An exposed protein face offers little to grip: a binder must cover its small nonpolar patches while giving the surrounding charges partners or access to water. On this protein-tyrosine-phosphatase from the Terrabacteria group, the site is an alanine-rich helix beside a histidine-bearing strand, with a phenylalanine between them and aspartates at the margins. All structures and binding outcomes here are computed, and none comes from an assay.

Target sequence: MANYHELIEGKVYIGGENALLEALQEQEITDVFDLRDTGTKAEGFPEHVTRHHFPIVEDEGGQEDSVQAAIQAVTAAVNDGKTVYFHCAGGRNRTGTVATGVLLELGHAANVEEAEALAKEKRPDINIKQDMRDILKGFYSSK

Starting nanobody: DVQLQASGGGSVQAGGSLRLSCVASQNIFSNGWVGWYRQVPGSQRERVALIVLDLTAYAGSVEGRFTISRDNAKNSIYLQMNNLKPEDSAVYYCRAVSERDYWGQGTQVTVSS

Structure prediction before any mutation:
């Protein structure tokens, strides 16, 4: 079973760092968003694929802008017709957080709870921590 | 070691304009996101403007008056500030987030009534 999953058909793939090269071999991904706070470019990373580094630090305050920037960057790439992969280390917390935001920005869900549920349906490994869920609710809660 | 150098601050009358510059010692503005923040003494730094890929975003208090831009060939980002108001007075900081979280040392903007 693949260690990465399709979040949005033909456009958005998500997983951990360990599935990155497999995803790149199997899918026509042009843009990779690395959400790890300290990760480096993988050995064997293809020259024709663009790596973007949008670090999000776990278990530390002040990550609202970093999470927002990652969601906006992925959304912009998808709206520009790109096929994307995004990942953190394990593809669970930070990846799930950004996946939830991307689903909301692209109109696939009406609220954070629905978007998270949809993301988990696509990738059961997703496990968003409370601090990240609070950040998402800060962005997407109505008044 | 990457260094960000912010400049272009100064004193100006209300209604005036300033252009802030931030120059990086290496190419760090092309792979992540960048922005300008400001801080009044005794307050938290507040976000003023961001560039994320091709998108720009602004704080509501500056939208329509400020413009952020990037010139990757010069390793620079800019903030054009028009129709300045006394409440825009602050130390302005550039920020780049890519491999690491980099901050400039700040440039003072003072707007007189």
């Amino acid at each position: 079973m693949a260690n990465y999953h399709e979040l949005i058909e033909g456009k958005v793939y998500i997983g951990g760092e360990n599935a990155l090269l497999e995803a790149l071999q199997e899918q026509e991904i042009t843009d990779v968003f690395d959400l790890r706070d300290t990760g480096t470019k993988a050995e064997g990373f293809p020259e024709h694929v663009t790596r973007h580094h949008f670090p999000i630090v776990e278990d530390e305050g002040g990550q609202e802008d970093s999470v927002q920037a990652a969601i906006q960057a992925v959304t912009a790439a998808v709206n520009d017709g790109k096929t994307v992969y995004f990942h953190c280390a394990g593809g669970r917390n930070r990846t799930g957080t950004v996946a939830t935001g991307v689903l909301l920005e692209l109109g696939h869900a009406a609220n954070v709870e629905e978007a998270e549920a949809l993301a988990k349906e696509k990738r059961p490994d997703i496990n968003i921590k409370q601090d990240m869920r609070d950040i998402l609710k800060g962005f997407y809660s109505s008044k | 070691d990457v260094q960000l150098q912010a400049s272009g601050g100064g004193s100006v009358q209300a209604g005036g304009s300033l252009r802030l510059s931030c120059v990086a010692s290496q190419n760090i503005f092309s792979n992540g996101w960048v922005g300008w923040y400001r801080q009044v003494p005794g307050s938290q730094r507040e976000r003023v403007a961001l560039i994320v890929l091709d998108l720009t975003a602004y704080a509501g208090s500056v939208e329509g008056r400020f413009t952020i831009s990037r010139d990757n060939a010069k390793n620079s980002i800019y903030l054009q500030m028009n129709n300045l108001k006394p409440e825009d007075s602050a130390v302005y900081y550039c920020r780049a987030v890519s491999e690491r979280d980099y901050w400039g040392q700040g440039t003072q903007v003072t707007v007189s009534s």

Numbering runs sequentially along each chain, not by an antibody scheme. In the starting model, binder Trp33, Val52 and Leu53 gather around target Phe54 and the helix, while binder Leu55 rests on target Ala76. The nanobody's framework residues Tyr37 and Arg47 engage target Asp65. In CDR3, Val97 lies against target Pro55, and Ser98 makes a backbone hydrogen bond to target His53. This nanobody is the initial working design.

Changing binder Asn31 to Trp and Glu99 to Asp is expected to hurt. Both original residues graze the target strand around Arg51 and His53. The variant has no reliable bound model, so contacts cannot show how either substitution contributes.

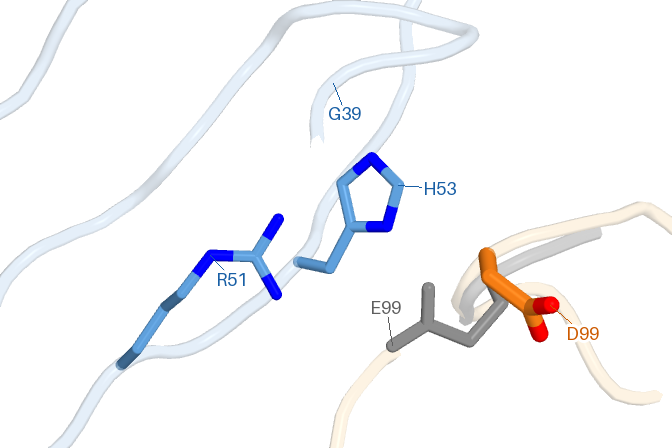
Binder Glu99 to Asp, overlaid on the earlier pose near target Arg51 and His53, with the old side chain gray, the new one orange and target residues blue. Only one of the repeated predictions is pictured each time, with dashes for its possible hydrogen bonds; the description keeps to bonds found in a majority of the models.

With binder Glu99 to Asp alone, predicted affinity decreases. Aspartate keeps the charge but is one methylene shorter, so it may reach less well toward target Arg51. That is an inference, since the variant's placement is uncertain.

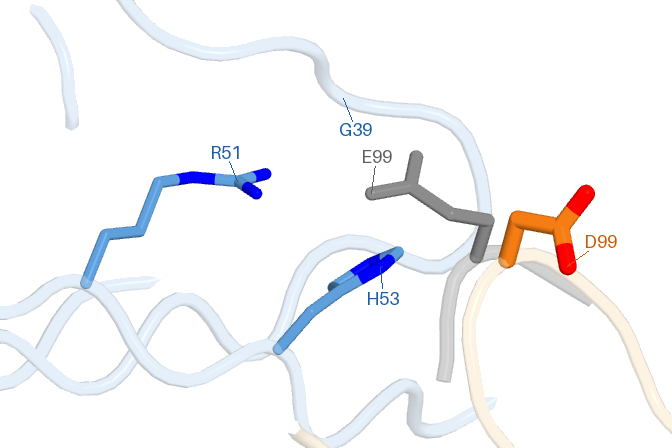
Binder Glu99 to Asp beside target Gly39, Arg51 and His53.

Binder Leu55 to Val, in CDR2, is predicted to be harmful. Leucine leans on target Ala76, and the shorter valine yields no dependable pose. The loop, as it stands, may rely on that contact.

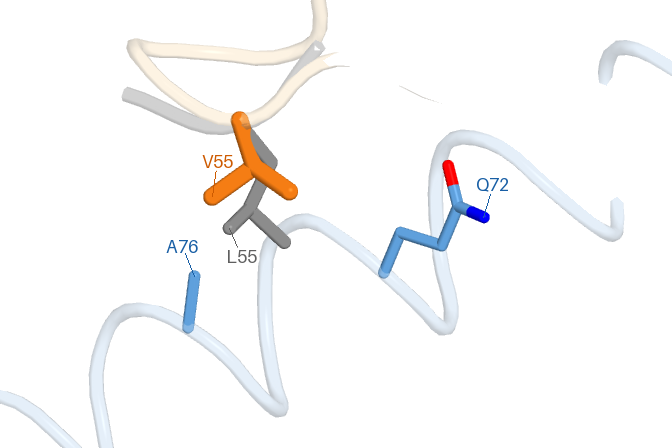
Binder Leu55 to Val near target Gln72 and Ala76.

Together, binder Gly32 to Asp and Val52 to Met are predicted to destabilize the complex. Glycine skims target His53 and Phe54, while valine fits among target Phe54, Ala69, Gln72 and Ala73. Both replacements are larger, making crowding plausible, but no trustworthy pose confirms it.

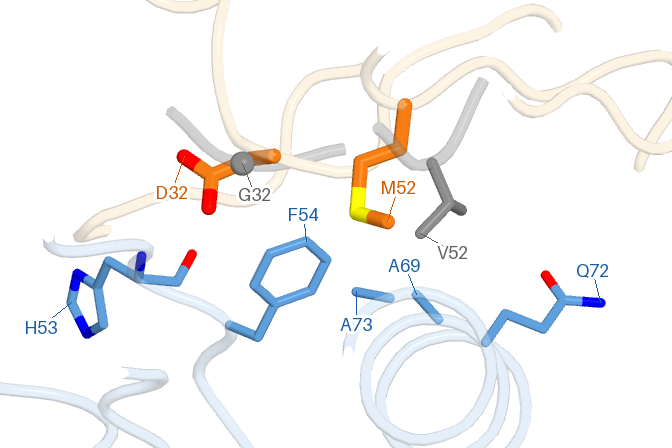
Binder Gly32 to Asp and Val52 to Met, overlaid on the earlier pose near target His53, Phe54 and Ala69.

Taking binder Glu99 to Leu is expected to hurt. Leucine removes the carboxylate near target Arg51 and His53, and the binding geometry becomes unclear. Alongside the aspartate result, this suggests that both charge and reach matter here.

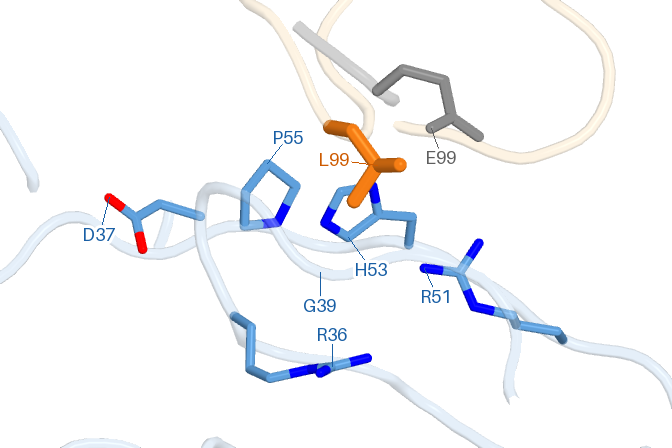
Binder Glu99 to Leu, overlaid on the earlier pose near target Asp37, Arg51 and His53.

For binder Leu53 to Phe with Ser98 to Gln, predicted affinity decreases. Leucine nestles against target Phe33, His52, Phe54 and Ala73, and serine sits at target His53. Either larger residue might fit poorly, but without a settled pose the cause stays open.

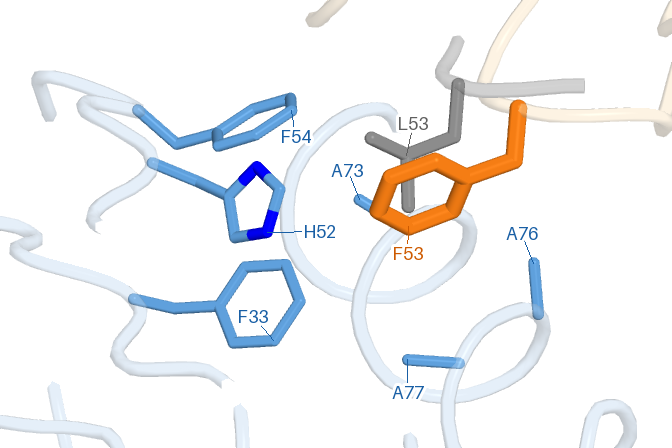
Binder Leu53 to Phe among target Phe33, His52, Phe54 and Ala73.

Binder Trp33 to Tyr with Val52 to Thr is predicted to be harmful. Both original side chains cover target Phe54 and Ala69. A smaller ring and a more polar neighbour may cover this patch less well, although the variant cannot be placed reliably. The starting nanobody remains the working design.

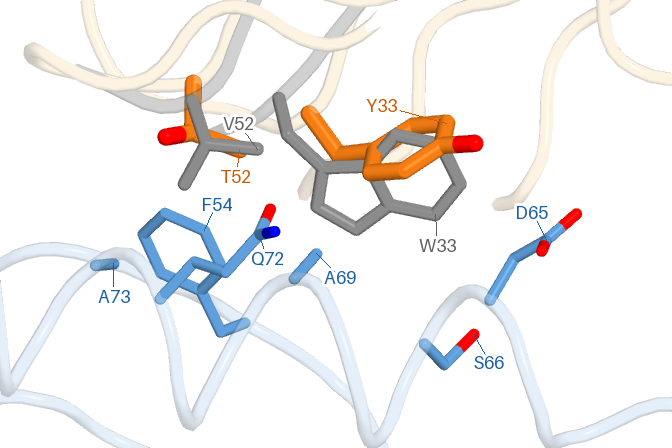
Binder Trp33 to Tyr and Val52 to Thr, overlaid on the earlier pose near target Phe54, Asp65 and Ala69.

With binder Leu53 to Tyr and Asp54 to Thr, predicted affinity increases sharply. Tyrosine keeps leucine's contacts with target His52 and Ala73, trading Phe33 and Phe54 for Ala76 and Ala77 on the helix. Threonine brushes target Ala76 and Asp80, whereas aspartate had no lasting contact. The gain could come from a flat ring lying over small alanines, from removing a negative charge near target Asp80, or both. The pair enters the working design.

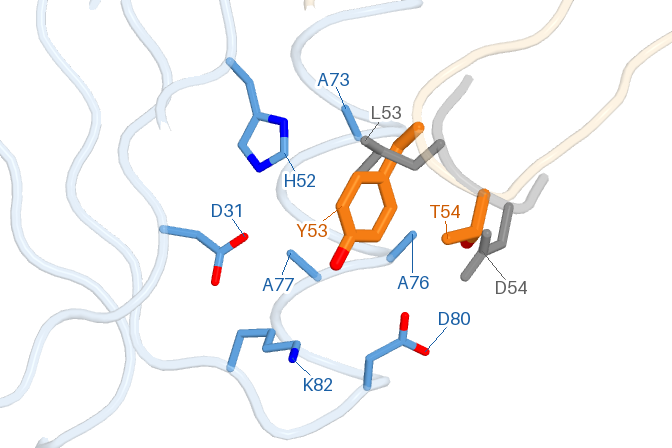
Binder Leu53 to Tyr and Asp54 to Thr near target His52, Ala76, Ala77 and Asp80.

Binder Ala57 to Leu is predicted to stabilize the complex greatly. Alanine makes no persistent contact, while leucine just reaches target Gln72, and binder Leu55 now also settles against that glutamine. So light a touch hardly explains the size of the gain, though leucine may help seat CDR2 on the helix. The substitution is kept.

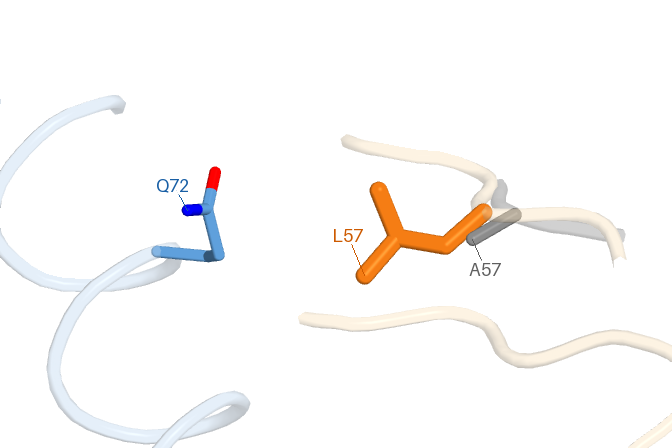
Binder Ala57 to Leu beside target Gln72.

Changing binder Gly32 to Ser is expected to hurt badly. Glycine lightly meets target His53 and Phe54, and serine retains only the former. That small difference leaves the result largely unexplained; CDR1 may need glycine's backbone freedom or lack of bulk.

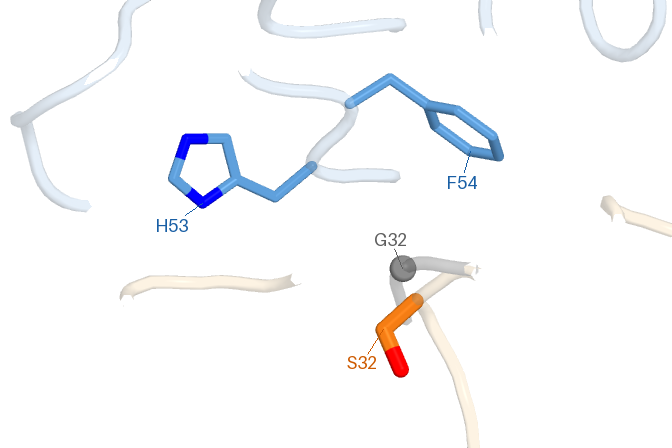
Binder Gly32 to Ser near target His53 and Phe54.

Binder Leu55 to Val, made in the current working design, is predicted to be helpful. Leucine presses on target Gln72 and Ala76, while valine merely grazes Ala76, so contacts do not account for the gain. The same substitution was unfavorable in the starting nanobody, which suggests that the changes at binder positions 53, 54 and 57 alter what the loop needs here. Valine is carried forward.

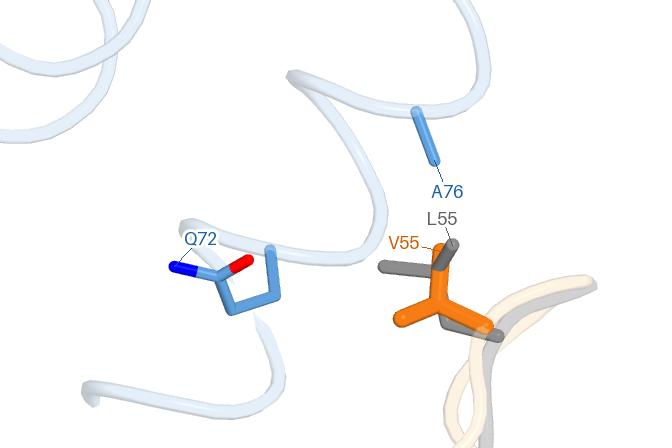
Binder Leu55 to Val beside target Gln72 and Ala76.

Binder Val34 to Ala with Val52 to Ala is expected to help. Position 34 has no sustained target contact before or after. Ala52 keeps target Phe54 and Ala69 but gives up Gln72 and Ala73. Meanwhile, binder Leu50 meets target Ala69, binder Val55 rests on target Gln72, and binder Tyr53 gains a hydrogen bond to target Asp80. Less bulk may let CDR2 settle more snugly, though neither substitution can be credited alone. Both join the working design.

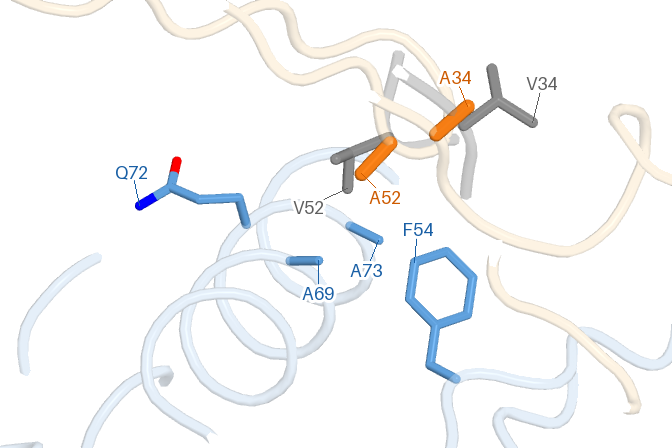
Binder Val34 to Ala and Val52 to Ala, with target Phe54, Ala69, Gln72 and Ala73.

On changing binder Tyr53 to Val and Ser98 to Ile, predicted affinity decreases steeply. Valine touches target His52 and Phe54 but loses the helix alanines and the bond to Asp80. Isoleucine preserves the backbone hydrogen bond to target His53 and adds packing there. Losing tyrosine therefore seems the likelier cause, although the variant does not isolate it.

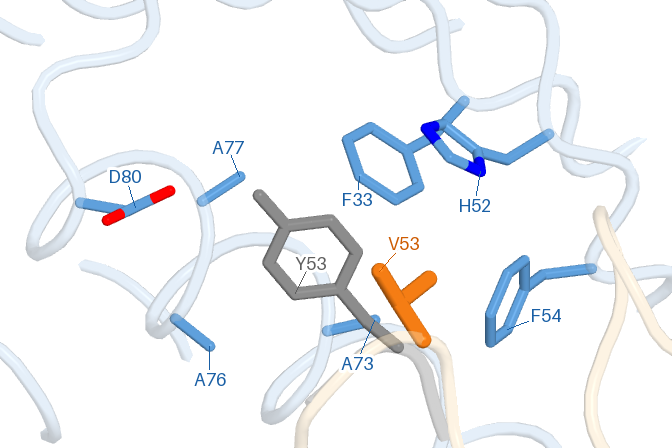
Binder Tyr53 to Val among target His52, Phe54, Ala76, Ala77 and Asp80.

Binder Trp33 to Glu is predicted to destabilize the complex severely. The indole spans target Phe54, Asp65, Ser66 and Ala69, whereas glutamate keeps only Phe54. Binder Tyr37 also loses its hydrogen bond to target Asp65. The substitution probably costs twice, removing a broad packing surface and putting a negative charge near another.

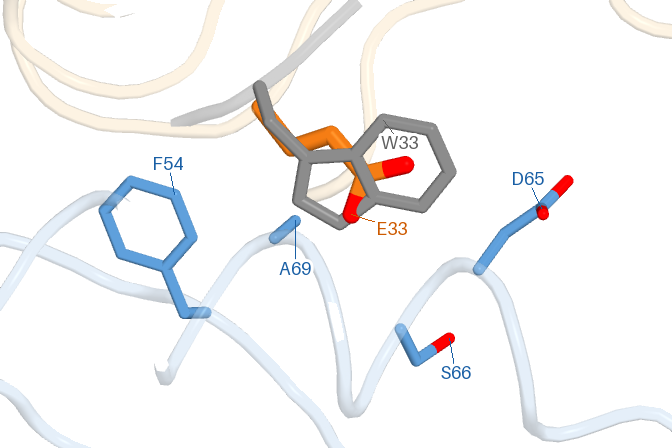
Binder Trp33 to Glu near target Phe54, Asp65, Ser66 and Ala69.

Pairing binder Thr54 to Tyr with Val55 to Tyr is predicted to be harmful. Tyr54 lies against target Asp80, which threonine only brushed, and Tyr55 retains the contact with target Gln72. These contacts reveal no clear defect, though the rings might strain the loop or shield the aspartate from water. Neither is kept.

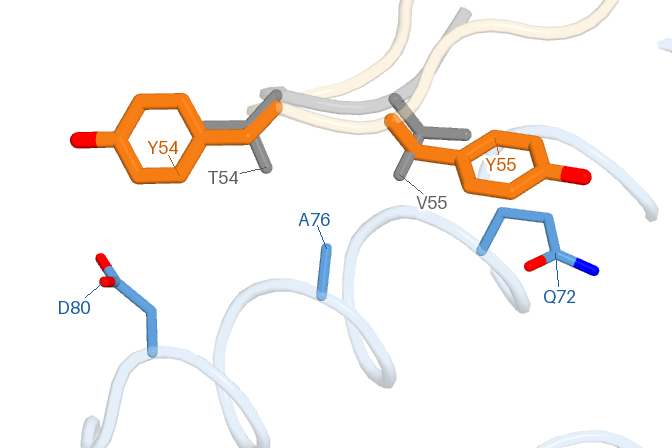
Binder Thr54 to Tyr and Val55 to Tyr near target Gln72, Ala76 and Asp80.

The best design overall carries Val34 to Ala, Val52 to Ala, Leu53 to Tyr, Asp54 to Thr, Leu55 to Val and Ala57 to Leu. Its predicted affinity is far above that of the starting nanobody, and its interface is modelled with confidence.

Final nanobody: DVQLQASGGGSVQAGGSLRLSCVASQNIFSNGWAGWYRQVPGSQRERVALIAYTVTLYAGSVEGRFTISRDNAKNSIYLQMNNLKPEDSAVYYCRAVSERDYWGQGTQVTVSS

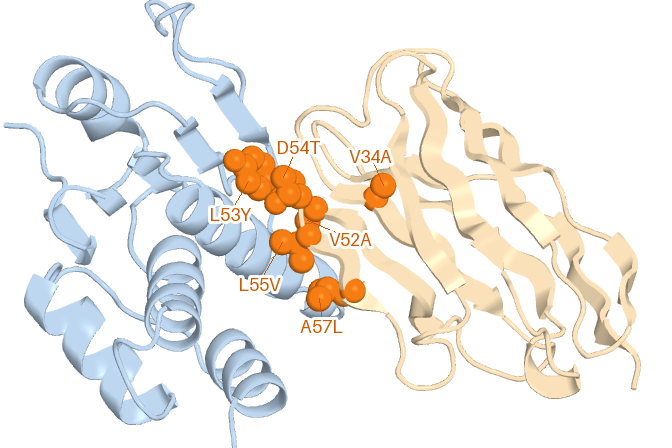
The whole final complex, with the target pale blue, the binder pale orange and side chains that differ from the start as orange spheres.

The predictions favor a binder with aromatic anchors on this face. Binder Trp33 covers target Phe54 and Ala69, while binder Tyr53 lies across target Ala73, Ala76 and Ala77 and hydrogen bonds to Asp80. Around that tyrosine, they favor compact binder residues (Ala52, Thr54 and Val55, accompanied by Ala34) and a longer nonpolar side chain at 57, where leucine meets target Gln68 in the final model.

Polar partners complete the modelled interface. Binder Tyr37 and Arg47 hold target Asp65, binder Glu99 forms a salt bridge with target Arg51, and binder Asn31 and Ser98 make backbone hydrogen bonds to target His53. The predictions argue against shortening or neutralizing binder Glu99, replacing Gly32, putting an acid at 33, or adding rings at both 54 and 55. They favor valine at 55 only once the neighbouring loop residues have changed, so a rejected substitution can deserve another look in new surroundings.